# Side-chain swaps in a minibinder against a DUF4399 domain-containing protein

Target, a DUF4399 domain-containing protein from Flavobacteriia (possibly one domain of it): MKISNLLLASSIAVLAACNSESNTEEVETTTTETEVTQEEEAASDYLSVPEGASVHFANIENGATVSSPVHVEMAVEGMTVKPAGEMEVGTGHHHIIINKGHISKGDIVPADEMNIHYGAGQTETDLELEPGTYTLTMQFANGAHQSYGEQMSATVEIVVE

Starting binder, 86 residues: QNFNQPIPPELKEELEELAEEVIEEFVKEKLGDKDYLIMFVVVLINGEYLAFFEVYKDKKSLKPLLHGVLAYDEEKKKWEITEWAQ

The two are predicted to dock like this:
């Protein structure tokens, strides 16, 4: 993952340093004998979902009536929330999809008004929504924004007043 | 299958530098010349180089001000923005 600040032309050097620090936390790379084996398996393992893993809305029940901004708390079990960027098995980040269902496993979650990326590893957010009826679909995705599929998704219908 | 593929480190660094330049110019165009937090990643999916970016007001912000996707045109050796939203 690269982090950039638009301070001035000199910010490029800071970005490189920040990226190196942020993404070197991979303790798994210390096992030299298994590094080659892990890389070969990692290509397919980055979409793996543990049995029993799930996501859910911690504060919103299906059919709830809410006011804007809509406060959303996103819970995950069996996987770990991390910022988007580096690929780590068993990790991901949340997306909220408005008025559409889950994204098929392996497909990229779109980047538009109706598909909101929480790529900094947020587990809560506030949504500004006009009054009306919506579905909100929570979709967990890996560091490359590829969906973990239906098992790591949850949908609620809400009425915003 | 083979949705995500490794990128040789030197090539990834080169692609990241090129993507950053395009993203920074786009952010300046859309949001103005201010201090924003830009986060992006370069990946190889189904033989295509993509870059995903998100722009925040600061590191405490929960919702991005701007986000999008770039695709690398290997023939032109240029990143192009293909999706974005505020």
């Amino acid at each position: 993952m690269k982090i950039s600040n638009l301070l001035l032309a000199s910010s490029i050097a800071v970005l490189a340093a920040c990226n190196s620090e942020s993404n070197t936390e991979e303790v798994e790379t210390t096992t030299t004998e298994t590094e080659v084996t892990q890389e070969e398996e990692a290509a397919s393992d980055y979409l793996s979902v543990p049995e029993g893993a799930s996501v859910h809305f911690a504060n919103i029940e299906n059919g709830a009536t809410v006011s804007s901004p809509v406060h959303v708390e996103m819970a995950v079990e069996g996987m770990t929330v991390k910022p988007a960027g580096e690929m780590e098995v068993g990790t991901g980040h949340h997306h909220i999809i408005i008025n559409k269902g889950h994204i098929s496993k392996g497909d990229i979650v779109p980047a538009d008004e109706m598909n909101i990326h929480y790529g900094a590893g947020q587990t809560e957010t506030d949504l500004e929504l006009e009054p009306g009826t919506y579905t909100l679909t929570m979709q967990f995705a890996n560091g490359a924004h590829q969906s973990y599929g239906e098992q790591m998704s949850a949908t609620v219908e809400i009425v915003v007043e | 299958q083979n949705f995500n593929q490794p990128i040789p480190p030197e090539l990834k660094e080169e692609l990241e530098e090129l993507a950053e330049e395009v993203i920074e110019e786009f952010v300046k165009e859309k949001l103005g010349d201010k201090d924003y937090l830009i986060m992006f990643v370069v990946v190889l999916i189904n033989g295509e180089y993509l870059a995903f970016f998100e722009v925040y007001k600061d590191k405490k912000s929960l919702k991005p001000l701007l986000h999008g996707v770039l695709a690398y045109d290997e023939e032109k050796k240029k990143w192009e923005i293909t999706e974005w939203a505020q």

The starting binder meets the target mainly through its strands. On strand 1, L37, M39, V41, V43 and I45 lie against target I3, A120, G85, A144 and I108/Q146, respectively. Strand 2 faces target I108, H117, G119, A120 and H145, while strands 3 and 4 meet the target's A111–E113 loop.

All structures and binding effects here are model predictions, and experiments might show otherwise. Each variant is built on and compared with the template, the best design so far. Swaps always refer to binder residues.

## Variant 1: E83S

E83, on strand 4, hydrogen-bonds to the backbone of target A111. The predicted effect of E83S on binding is about nil, and the template stays. Serine keeps that bond, which suggests a small hydroxyl can do the job. Elsewhere, binder L62 trades target Q122 for T125, and binder P64 picks up target I116.

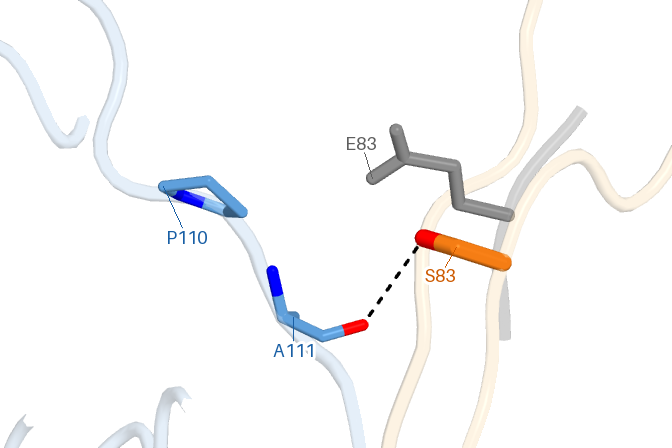
E83S beside target P110 and A111, with the old side chain gray, the new one orange and target residues blue. These views use one predicted model apiece and draw its polar contacts as dashes; some don't hold up in repeat predictions, and the text doesn't count them.

## Variant 2: E20A

E20, in helix 1, only grazes target S4. Incorporating E20A is expected to leave affinity about where it is, so the template is unchanged. Alanine has no lasting target contact, and in a shifted pose binder M39 reaches target L7. The glutamate seems to contribute little.

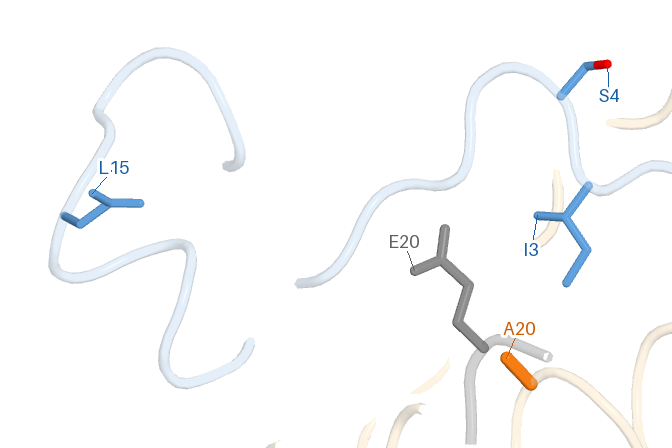
E20A with target I3, S4 and L15.

## Variant 3: K12E/E54R

K12, in helix 1, has no regular partner on the target. E54, on strand 2, rests against target H117 and G119 and hydrogen-bonds to the G119 backbone. Introduced into the template, the pair produces a predicted loss in binding and is dropped.

The variant has no reliable placement on the target. E54R is the likelier cause, since arginine cannot accept a backbone hydrogen bond as a carboxylate can, but the two charge reversals are not separated.

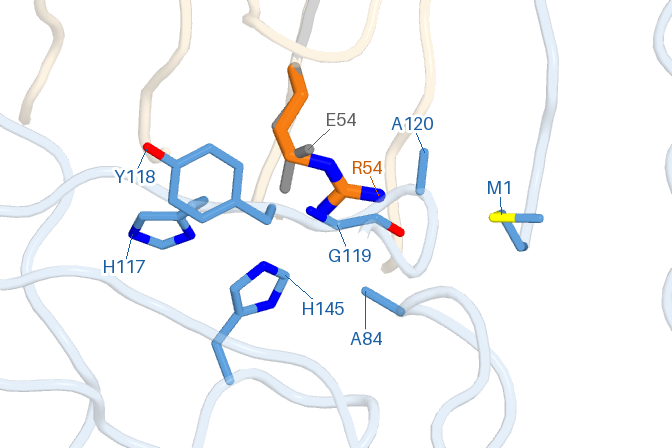
E54R, laid onto the earlier design's pose, with target M1, A84, H117–A120 and H145.

## Variant 4: Y36S/E83D

Y36 is a loop residue without a persistent target contact, and E83 bonds to the target A111 backbone. With Y36S/E83D, predicted binding goes down, and the template stays.

The binding mode becomes uncertain. Aspartate may present its charge poorly to A111, or Y36 may support the binder's own fold. Length alone is an unlikely explanation, because the short serine is tolerated at 83.

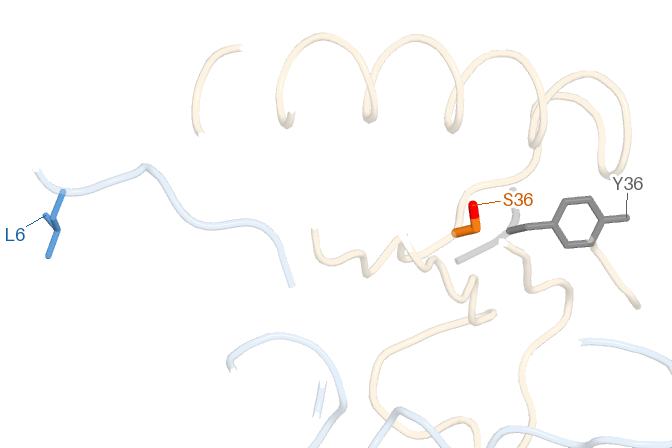
Y36S with target L6.

## Variant 5: E24K/L37W

E24, in helix 1, makes no consistent target contact, while L37, on strand 1, touches target I3. Incorporating E24K/L37W is predicted to boost affinity, and this becomes the template.

The pose moves. K24 lies along target L6 and L8 and hydrogen-bonds to the L7 backbone, W37 settles against target A120, and binder M39 gains target G119. A broad indole plausibly suits a surface of small residues, though either swap could be responsible.

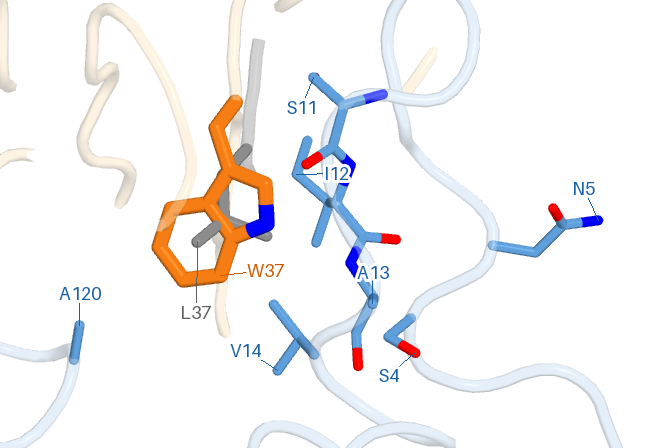
L37W with target S4, N5, S11–V14 and A120.

## Variant 6: D35Y

D35 sits in a loop with no stable hold on the target. In the template, D35Y produces a loss in modelled binding and is set aside. Tyrosine reaches target N5 and the binder repositions, but these contacts do not explain the loss.

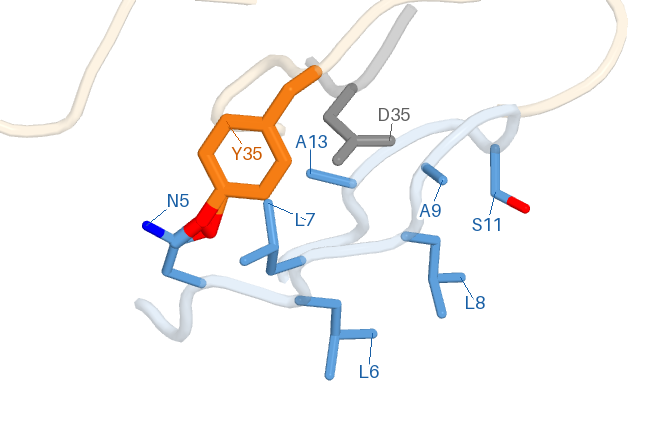
D35Y with target N5–A9, S11 and A13.

## Variant 7: P64R

In the template, loop residue P64 nestles against target I116 and Y118. For P64R the predicted direction is downward, so proline stays.

Arginine keeps I116 but loses Y118. The pose shifts and binder L62 loses its backbone bond to target Q122, although binder K24 and I45 gain target I3 and A144, respectively. Proline probably offers both a compact nonpolar surface and a stiffer loop.

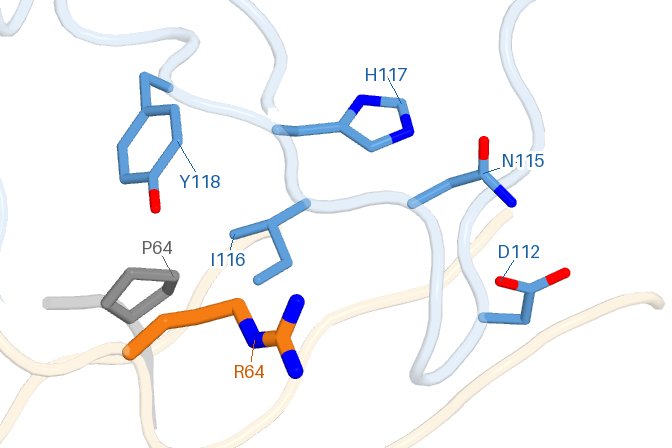
P64R with target D112 and N115–Y118.

## Variant 8: E20R/E54D

E20 brushes target L7, and E54 contacts target H117 and bonds to the G119 backbone. Incorporating E20R/E54D is expected to reduce affinity sharply, and the pair is discarded.

In the altered pose, R20 has no lasting contact, while D54 only skims H117 and lacks the G119 bond. Aspartate keeps the charge but is one methylene shorter, so reach probably matters. The tolerance of E20A also points toward position 54, without clearing arginine at 20.

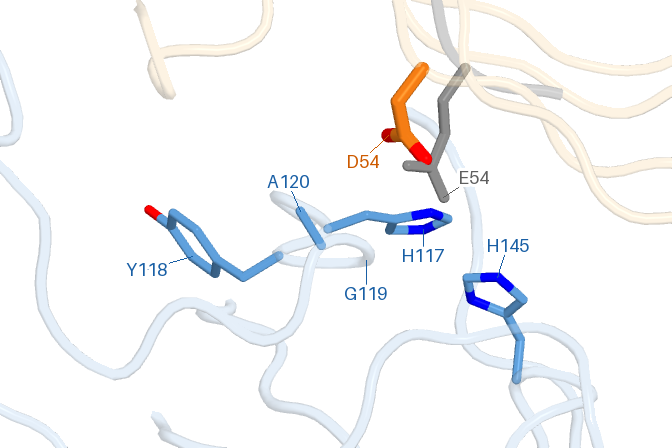
E54D with target H117–A120 and H145.

## Variant 9: Y56G

Y56, on strand 2, both leans on target Q122 and hydrogen-bonds to it. Introduced into the template, Y56G weakens predicted binding and is not kept.

Glycine holds nothing on the target. The binder shifts, its M39 gains target A84, and its L62 also loses the bond to Q122. The ring and hydroxyl likely secure this edge of the site, and glycine may loosen the strand too.

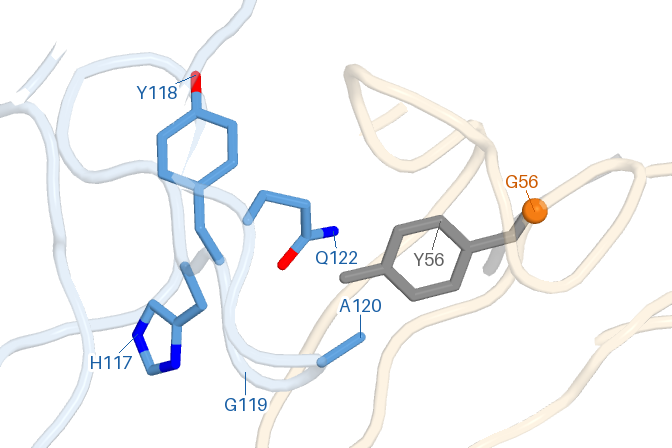
Y56G with target H117–A120 and Q122.

## Variant 10: W37I/F52Q

W37 covers target A120, and F52, on strand 2, sits against target I108, H117 and H145. With W37I/F52Q, computed binding falls steeply, and the template stays.

No dependable pose emerges. Both aromatic contacts go at once, with a polar amide replacing the ring beside I108. Lost nonpolar packing is a reasonable explanation, but each swap's share is unknown.

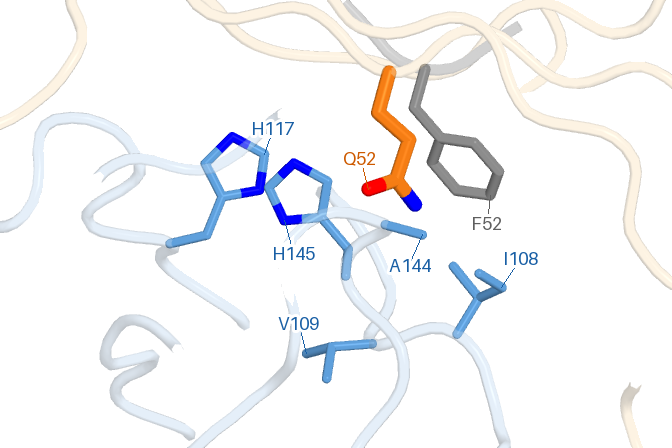
F52Q with target I108, V109, H117, A144 and H145.

## Variant 11: F52T

Here F52 changes alone, at its contact with target I108, H117 and H145. Incorporating F52T is predicted to lower affinity, so phenylalanine stays.

Threonine keeps I108 and H145, adds packing and a backbone hydrogen bond with target A144, and loses H117. The binder's N-terminal loop and V41 rearrange their contacts, and W37 leaves target A120. A new hydrogen bond apparently cannot make up for the ring and the pose it supports.

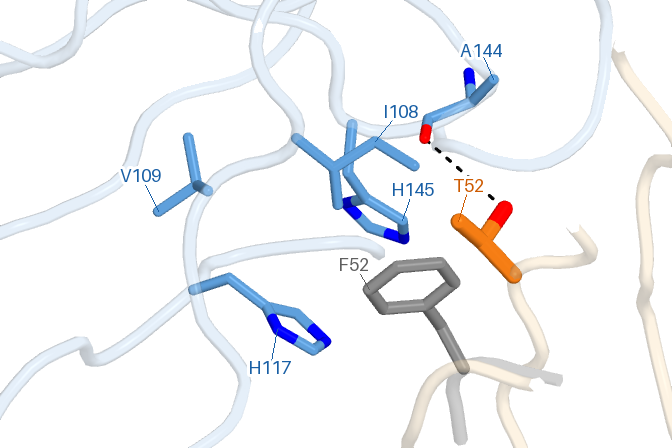
F52T with target I108, V109, H117, A144 and H145.

## Variant 12: F52Y

This swap adds a hydroxyl to the ring facing target I108, H117 and H145. In the template, F52Y produces a predicted loss in binding and is dropped.

Tyrosine retains I108 and H145, and binder P6 meets target E39 as the pose changes. Like threonine, tyrosine loses H117. The site seems to favor phenylalanine's particular fit, perhaps lacking room or a partner for the hydroxyl.

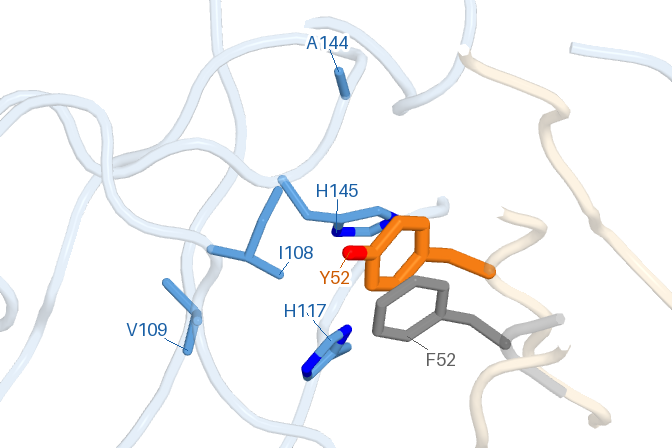
F52Y with target I108, V109, H117, A144 and H145.

## Variant 13: L62A

Loop residue L62 lies against target E124 and makes a backbone hydrogen bond with target Q122. For L62A the predicted direction is strongly downward, and leucine stays.

The complex no longer has a well-defined arrangement. Alanine could in principle make the same backbone bond, so leucine's bulk probably matters, by packing on E124 or by holding the loop in shape.

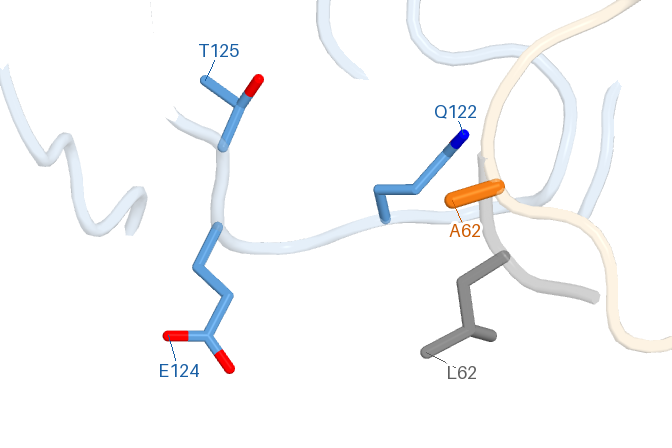
L62A with target Q122, E124 and T125.

## Variant 14: F3Y/E20T

F3, in the N-terminal loop, has only a glancing contact with target Q146, as E20 does with target L7. Incorporating F3Y/E20T is not expected to alter affinity appreciably, and the template stands. The pose shifts and neither new residue engages the target steadily, consistent with both positions being peripheral.

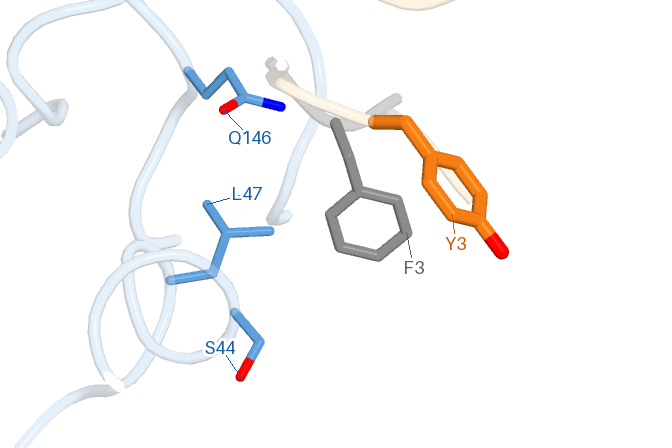
F3Y with target S44, L47 and Q146.

## Variant 15: P9S/K24V

Both positions are in helix 1. P9 has no regular target contact, while K24 touches target L6 and L8 and bonds to the L7 backbone. Introduced into the template, P9S/K24V produces no net change in predicted binding and is not adopted.

In a shifted pose, S9 grazes target E35 and V24 has none of the lysine's contacts. Those contacts therefore look dispensable. This hints that L37W mattered more in variant 5, though P9S could be masking a loss.

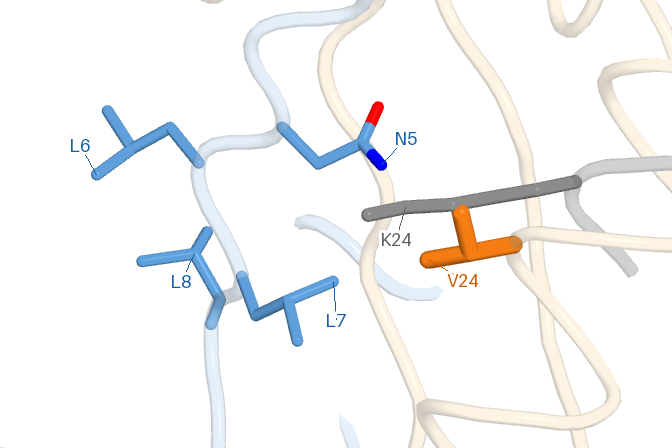
K24V with target N5–L8.

## Variant 16: E83S

E83 still bonds to the target A111 backbone, now in a template carrying E24K/L37W. With E83S, predicted binding goes up, and the variant becomes the template.

Serine keeps the bond and the pose adjusts. Removing a negative charge near target D112 and E113 could help, but the same swap is neutral in variant 1. Its benefit seems to depend on the background, and the contacts do not show why.

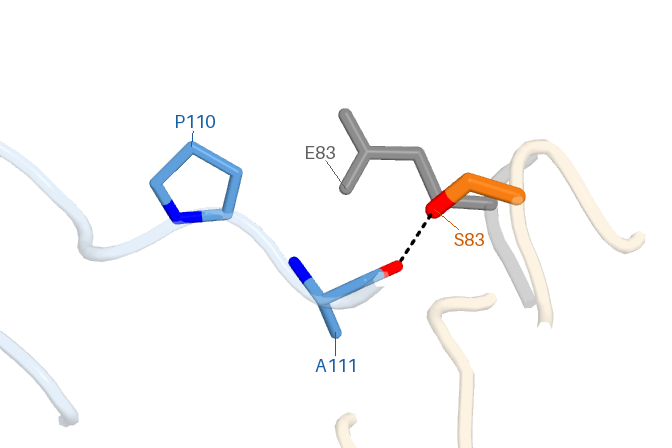
E83S with target P110 and A111.

## Variant 17: V41H

V41, on strand 1, touches target L8 and G85. Incorporating V41H is predicted to raise affinity, and this becomes the template.

With a shift in pose, histidine fits against target A84, G85 and H145 and hydrogen-bonds to both H145 and the G143 backbone. The imidazole likely reaches polar groups that valine cannot bond to, while still offering a flat packing surface.

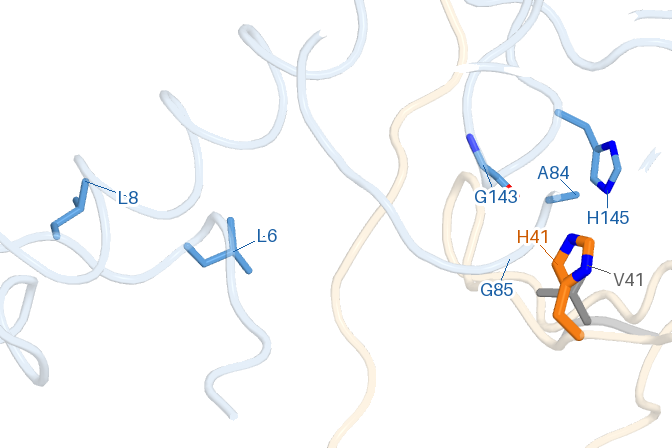
V41H with target L6, L8, A84, G85, G143 and H145.

## The resulting design

The best design overall carries E24K/L37W/V41H/E83S. It is predicted to bind far better than the starting binder, with a confidently modelled interface.

Final binder: QNFNQPIPPELKEELEELAEEVIKEFVKEKLGDKDYWIMFHVVLINGEYLAFFEVYKDKKSLKPLLHGVLAYDEEKKKWEITSWAQ

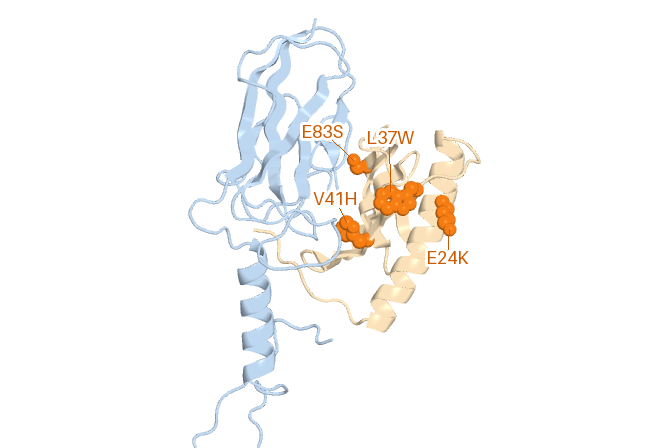
The whole final complex, with the target pale blue, the binder pale orange and side chains that differ from the start as orange spheres.

## What this target wants from a binder

The predictions favor a sheet that combines close packing with hydrogen bonds to the target's loop backbone. At binder position 52 they favor phenylalanine against target I108, H117 and H145. At 41 they favor histidine, which packs and bonds beside target G143 and H145. Tyrosine at 56 holds target Q122, and leucine at 62 and proline at 64 appear to steady the following loop against target E124, I116 and Y118.

At 83, a small neutral hydroxyl is enough for the target A111 backbone and can improve on glutamate, depending on the background. Glutamate at 54, reaching the target G119 backbone, and tryptophan at 37, over target A120, also look preferred, though that evidence comes only from paired swaps. Binder M39, V43, I45, H67 and A85 fill out the interface but are untested.

The models argue against stripping the side chains at 56 or 62, placing threonine or tyrosine at 52, putting arginine at 64 and, less certainly, shortening or reversing the acid at 54. Conservative swaps are not automatically safe here. Nor is an added contact enough, as tyrosine at 35 shows, and changes at peripheral positions such as 3, 9 and 20 bring no predicted gain.